An arginine on a loop of the target, a PAAR domain-containing protein, sat where the two chains of the starting antibody Fv met, touched by heavy CDR3 and by all the light-chain CDRs. The structures and binding outcomes described here were all computed, and none came from an experiment.

Target: MPAPIRLGDPTTGGGRVISARLGNFATIDGKPVVVRGDRANCQRHHGIFAFLEADDSSTFDDLGIVLQGHRLACGCHALSTLGASFDVTPTAPHAGGVAVAACGRPAV

Starting Fv: VH: EVQLVQSGAEVKKPGSSVKVSCKASGYTFTDYFMHWVRQAPGQGLEWIGYIYPEDDIPKYAQKFQGRVTLTSDKSTSTAYMELSSLRSEDTAVYYCARDEYGLGLLDVWGQGTTVTVSS VL: DIQMTQSPSSLSASVGDRVTITCRASEHIRLFLSWYQQKPGKVPKLLIYNAKRLQEGVPSRFSGSGSGTDFTLTISSLQPEDVATYYCQHDDVESVTFGQGTRLEIK

A model of the two together, with the target as the first chain:
Amino acid sequence: MPAPIRLGDPTTGGGRVISARLGNFATIDGKPVVVRGDRANCQRHHGIFAFLEADDSSTFDDLGIVLQGHRLACGCHALSTLGASFDVTPTAPHAGGVAVAACGRPAV
Amino acid sequence: EVQLVQSGAEVKKPGSSVKVSCKASGYTFTDYFMHWVRQAPGQGLEWIGYIYPEDDIPKYAQKFQGRVTLTSDKSTSTAYMELSSLRSEDTAVYYCARDEYGLGLLDVWGQGTTVTVSS
Amino acid sequence: DIQMTQSPSSLSASVGDRVTITCRASEHIRLFLSWYQQKPGKVPKLLIYNAKRLQEGVPSRFSGSGSGTDFTLTISSLQPEDVATYYCQHDDVESVTFGQGTRLEIK
């Protein structure tokens, strides 16, 4: 699984991710993950653009998590500041927020 | 501690302009949207617009398009709202508010700046 | 423009009562609704985001529900310090819209 994109991650268009719909509800290492419809600014295309692609098999509130390689409306994409592949697994009770742990693939 | 401190009260004549400042401290100014919201006496909250300080990209409510200018100064961590062609109905308290997640979730508010427009 | 309409405009209730305030959006807005509390003479305070998520430090007697067009703020047991005006708020990526407010008083 490609690495999740988080608030503040850089883009190929010279900008960075500037919104996180889930806020502190879903975080990796203290930074919110981002979902379909979250936005990044773009210096190349001179504007703020939404992520149109996401992983719909990994959702919070029916919003798919944006991963490395998922595209913004301008055609650019964000570059994860996380390392190798991750599985997004919530580690805390739903009430009061959820921290998302970075972990390997689950054993089959 | 995250704080937003606004400039002092203003009394203006109709047809003039006002510029309100909002100085941020306790966080990385360029990482967060800054919104402006006003409240006329005895009335509800009215959104004016936001700015993203890193690249000075503003967005305005349609009602204020053409009369408002939102700017920021990264070196002083200060956001500005300028409203022109003032009318008596612009009399209000003007707030800046921080938006941590780019959603309009206004978690930290300035103390407000009273702008009075009268002849 | 999306309009946010709150009901009631004002209400009085007794300490310990269950209080319900509603907000209706003129269009489907998914879960993109928040609730604010403004006590007399104070700045607004965020209570609830994404329709149902409690902001840090908000008492558990506050809860939010709904999706689409119809949303509800509930106070399970009204306390004297809950005297305030409550606003719903929508954001649609391009703009922010507040409801007109609901003034809550103690009988």

Numbering is sequential along each chain; antibody residues are marked heavy or light, and all others are the target's. That central arginine was Arg21. Around it, the heavy chain met Arg16, Ile18, Ala20 and Asn41, while the light chain reached Phe25, Arg39 and Asp61.

## Candidate 1

With heavy Y52F/light V93G, predicted affinity rose, and this design became the incumbent. Heavy Phe52 kept the tyrosine's packing on Ile18 but gave up its hydrogen bond to Arg16. Light Gly93 preserved the backbone hydrogen bond to Arg39 without the valine's packing. Elsewhere, heavy Tyr101 settled against Asn24 and light Phe32 against Leu63, while light Asp91 lost its salt bridge to Arg21. Neither replacement could be credited alone.

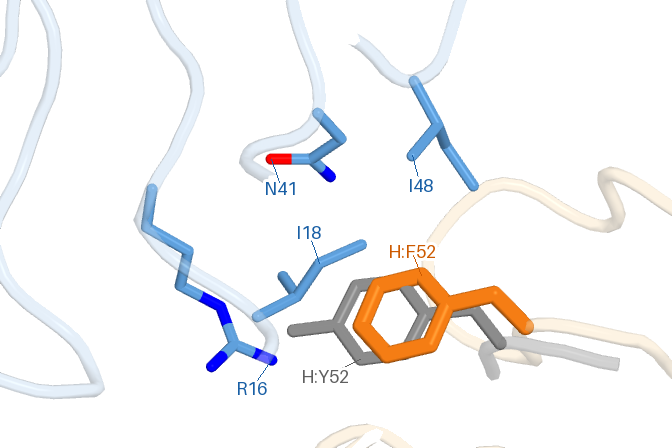
Heavy Y52F, with the old side chain gray, the new one orange, and target Arg16, Ile18, Asn41 and Ile48 blue. Dashes in these pictures mark polar contacts in a single prediction; only those that persist from model to model count as bonds in the text.

## Candidate 2

Light L31F was predicted to improve binding and was carried forward. The leucine had rested on Asp61 and Leu63; the phenylalanine covered both and also reached Arg21. Light Asn50 gained a hydrogen bond to that arginine and light Asp91 recovered its salt bridge, although heavy Tyr101 stopped packing on Ala20. The broader ring probably helped hold Arg21 among its polar partners.

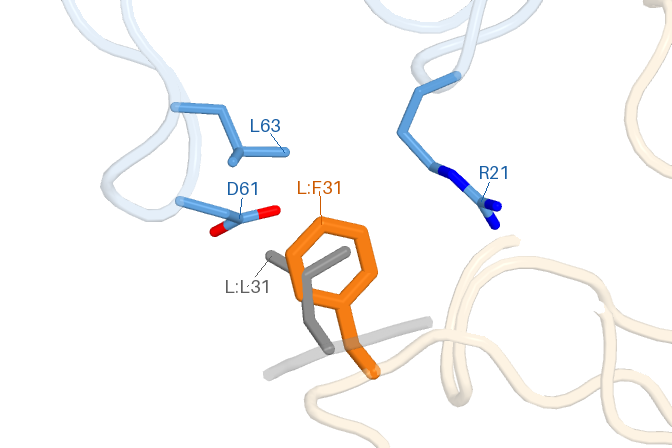
Light L31F beside target Arg21, Asp61 and Leu63.

## Candidate 3

Light R30Y ranked far lower than the incumbent. The arginine had hydrogen-bonded to the Asp61 backbone and leaned on Leu63. Tyrosine touched both residues but made no such bond. Its neighbor, light Phe31, shifted from Arg21 and Leu63 to Leu22, and light Asn50 lost a hydrogen bond to Arg21, suggesting that the added ring disturbed the arrangement there.

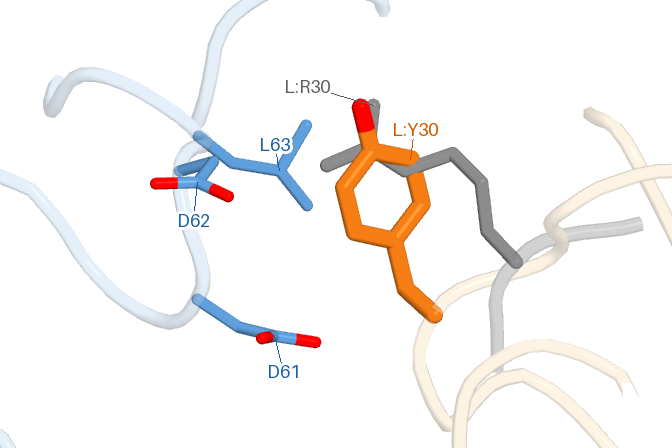
Light R30Y near target Asp61, Asp62 and Leu63.

## Candidate 4

Predicted affinity fell with heavy F52H. Phenylalanine had by now been lying against both Ile18 and Asn41, whereas histidine kept only Ile18. Heavy Glu54 and heavy Asp55 picked up packing nearby, but the light chain lost contacts with Arg21. A more polar ring may have been a poorer partner for the isoleucine.

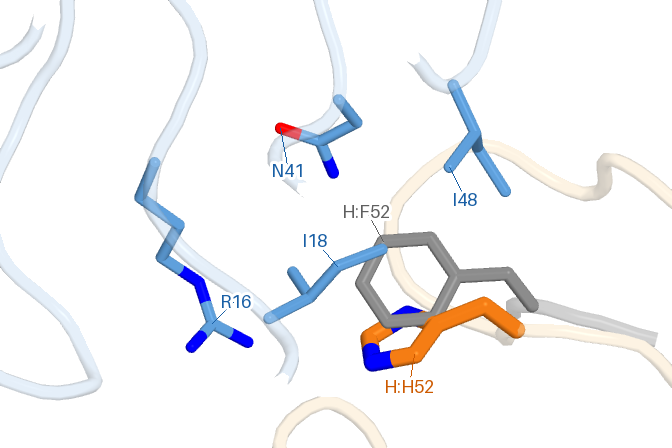
Heavy F52H with target Arg16, Ile18, Asn41 and Ile48.

## Candidate 5

Heavy G102R was predicted to impair binding severely. The glycine's backbone hydrogen bond to Arg39 gave way to side-chain packing on Arg21 and Gly23. Next door, heavy Tyr101 lost its hydrogen bond to Asn24 and its packing on Gly23 and Pro32. The long side chain apparently fitted only by unsettling the CDR3 loop.

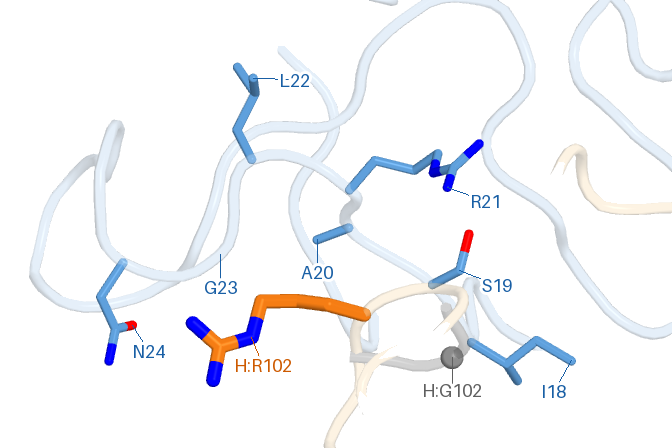
Heavy G102R along the target stretch from Ile18 to Asn24.

## Candidate 6

For light F32D, predicted affinity was far lower. The phenylalanine had lain against Arg21, and an aspartate might seem a natural partner for that charge. The variant could not be placed reliably on the target, however, so its contacts were unknown. Loss of the ring's flat packing surface was a plausible cause.

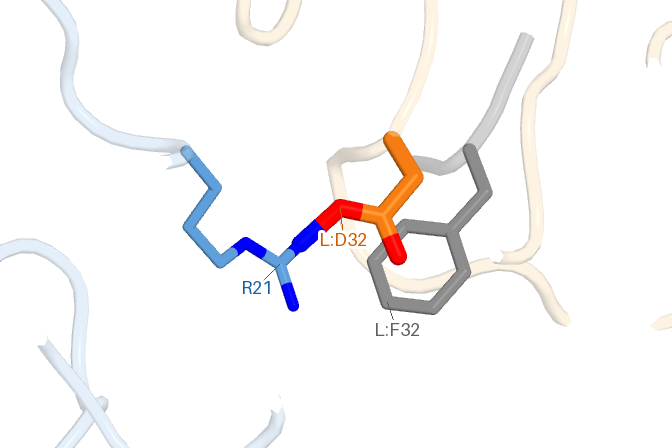
Light F32D next to target Arg21.

## Candidate 7

Light N50W sent predicted affinity sharply down. Asparagine had hydrogen-bonded to both the backbone and the side chain of Arg21. Tryptophan kept the backbone bond and spread over Arg21, Leu22 and Phe25, but light Phe31 came off Arg21 and heavy Leu103 off Ala20. New contacts, here and elsewhere, seemingly could not replace a compact polar fit.

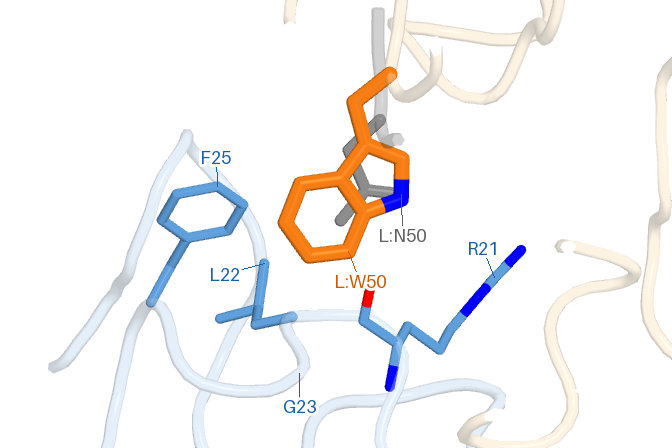
Light N50W among target Arg21, Leu22, Gly23 and Phe25.

## Candidate 8

Heavy F52L ranked about level with the incumbent, which stayed in place. Leucine reproduced the packing on Ile18 and Asn41 and added Ile48. Taken with the histidine result, this suggested that hydrophobic character mattered more here than aromaticity.

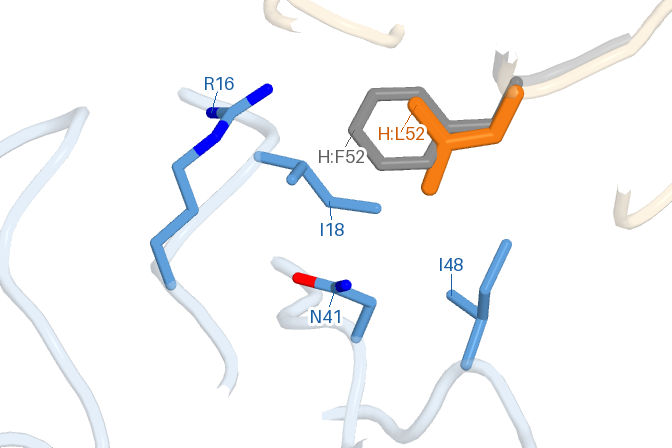
Heavy F52L beside target Arg16, Ile18, Asn41 and Ile48.

## Candidate 9

Heavy D107N ranked higher and became the incumbent. Neither aspartate nor asparagine made a lasting contact with the target, and the only gain was light Glu94 packing on Arg39. Removing the charge may have altered how heavy CDR3 sat, but the contacts did not explain the result.

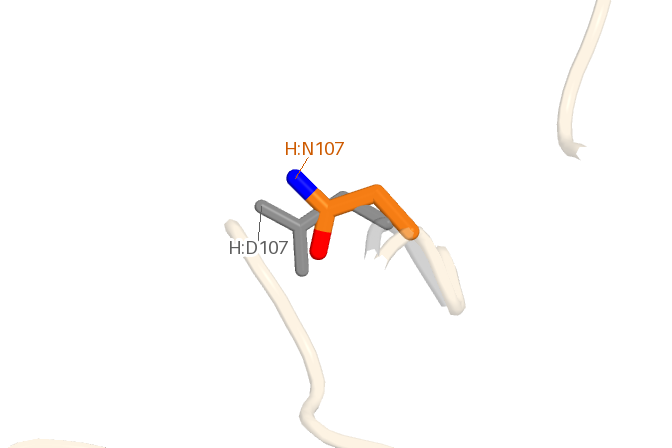
Heavy D107N, with no target residue close enough to draw.

## Candidate 10

With heavy G102L, predicted affinity fell steeply. Leucine lost the glycine's backbone bond to Arg39 and found no stable partner. Heavy Tyr50 also let go of Arg39, and the light chain lost contacts with Arg21. Since charged and hydrophobic replacements both fared badly, the position probably depended on glycine's small size or backbone freedom.

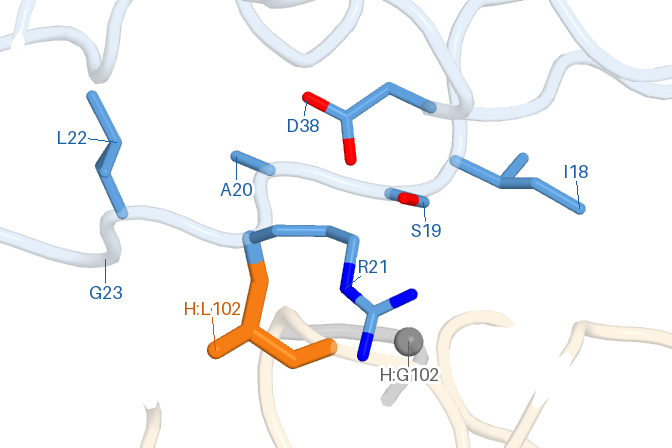
Heavy G102L near target Ile18 through Gly23, and Asp38.

## Candidate 11

Heavy Y101F left predicted affinity essentially unchanged and was not adopted. Phenylalanine retained the backbone-to-backbone hydrogen bond with Ala20 and the packing on Gly23 and Asn24. It lost the hydrogen bond to Asn24 but gained contact with Pro32, so the hydroxyl appeared dispensable.

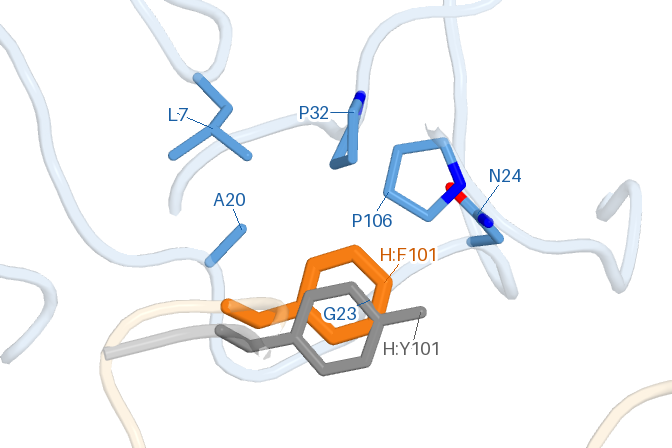
Heavy Y101F with target residues including Ala20, Gly23, Asn24 and Pro32.

## Candidate 12

Light R53N was predicted to impair binding greatly. Arginine had lain against Phe25 while forming a salt bridge with Asp61. The shorter, neutral asparagine only grazed Phe25 and lost the bridge, and light Phe31 and light Asn50 lost contacts with Arg21. Reach and positive charge both seemed to count.

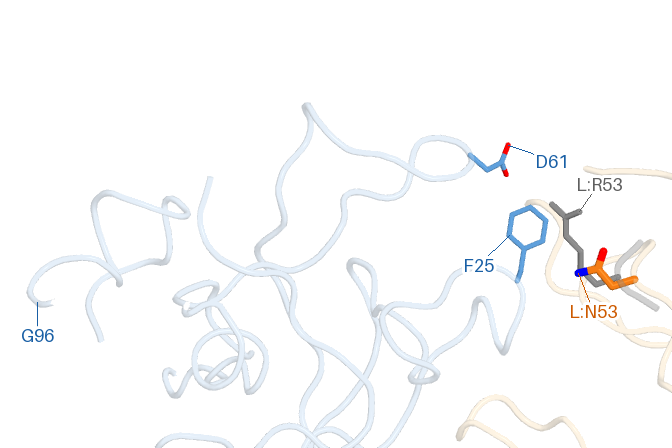
Light R53N near target Phe25, Asp61 and Gly96.

## Candidate 13

Light R53D ranked far lower. No trustworthy bound arrangement emerged, so there were no new contacts to read. Aspartate would have removed the arginine's salt bridge and brought a like charge toward Asp61, a likely reason for the fall.

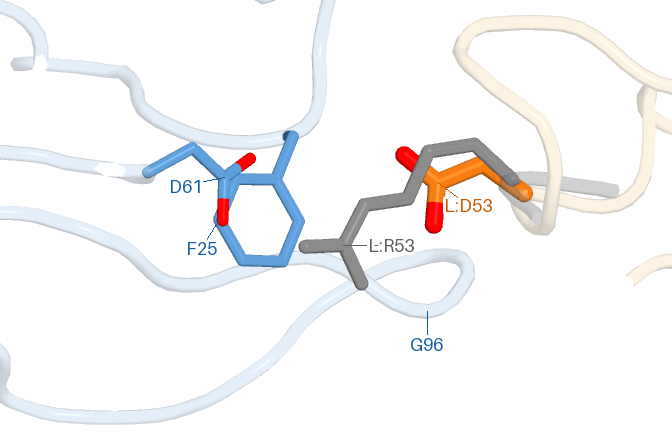
Light R53D laid onto the earlier design's pose, with target Phe25, Asp61 and Gly96.

## Candidate 14

Predicted affinity was lower for heavy D31L/Y50W. Heavy Leu31 merely rested on Arg16, where aspartate had formed a salt bridge, and heavy Trp50 exchanged the tyrosine's hydrogen bond to Arg39 for packing on Ile48. Heavy Thr30 lost its backbone bond to Arg16, though light Glu94 gained a salt bridge to Arg39. Trading polar bonds for packing may have been costly, but the two replacements could not be judged separately.

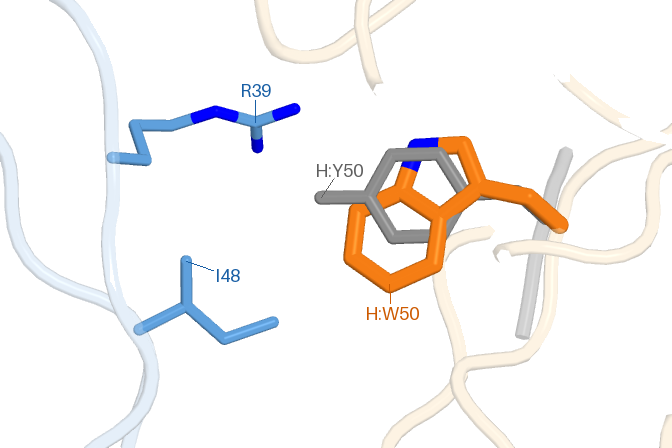
Heavy Y50W with target Arg39 and Ile48.

## Candidate 15

Light D92W brought a large fall in predicted affinity. The aspartate had only brushed Arg21, and tryptophan made no persistent contact. Adjacent light Gly93 lost its backbone bond to Arg39, and heavy Tyr101 its packing on Asn24. The effect was probably indirect, perhaps through the shape of light CDR3 or the loss of negative charge near the target's arginines.

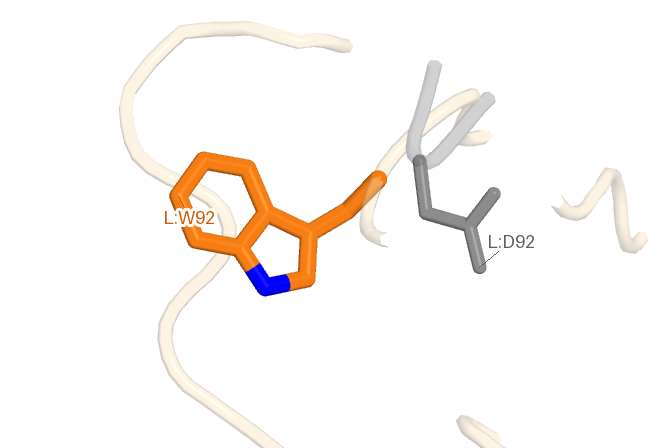
Light D92W, with no target residue near enough to show.

## The resulting design

The best design overall was candidate 9, carrying heavy Y52F/D107N and light L31F/V93G. It ranked far higher than the starting Fv, and its interface was modelled with confidence.

Final Fv: VH: EVQLVQSGAEVKKPGSSVKVSCKASGYTFTDYFMHWVRQAPGQGLEWIGYIFPEDDIPKYAQKFQGRVTLTSDKSTSTAYMELSSLRSEDTAVYYCARDEYGLGLLNVWGQGTTVTVSS VL: DIQMTQSPSSLSASVGDRVTITCRASEHIRFFLSWYQQKPGKVPKLLIYNAKRLQEGVPSRFSGSGSGTDFTLTISSLQPEDVATYYCQHDDGESVTFGQGTRLEIK

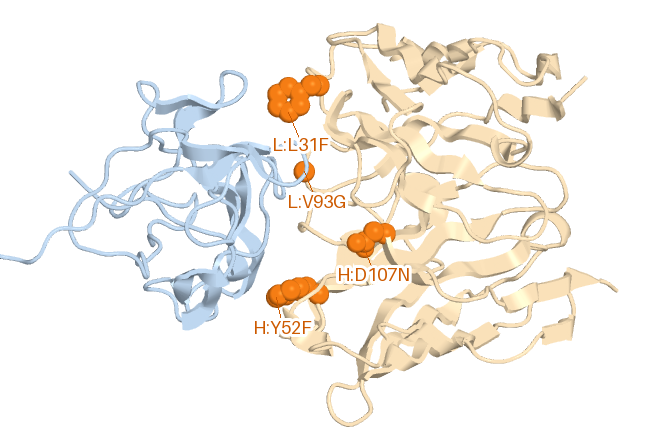
The final complex, with the target pale blue, the binder pale orange, and side chains that differ from the start as orange spheres.

## What the predictions favored

The predictions favored enclosing Arg21 with aromatic rings at light 31 and light 32, a compact hydrogen-bonding residue at light 50, an acid at light 91 and the packing of heavy Leu103. Near Asp61 they preferred arginine at light 30 and light 53, the latter also covering Phe25.

On the heavy side, they favored a hydrophobic residue, phenylalanine or leucine, at heavy 52 against Ile18, and accepted tyrosine or phenylalanine at heavy 101. The best model gave Arg16 acidic partners in heavy Asp31 and heavy Glu54, and held Arg39 through heavy Tyr50 and the backbones of heavy Gly102 and light Gly93. Asparagine was preferred to aspartate at heavy 107, despite having no steady target contact.

They disfavored large side chains at heavy 102, bulky aromatics at light 30, light 50 and light 92, histidine at heavy 52, and short polar or acidic residues in place of light Phe32 or light Arg53. Added packing that came at the expense of the bonds around Arg21 and Arg39 generally went with lower predicted affinity.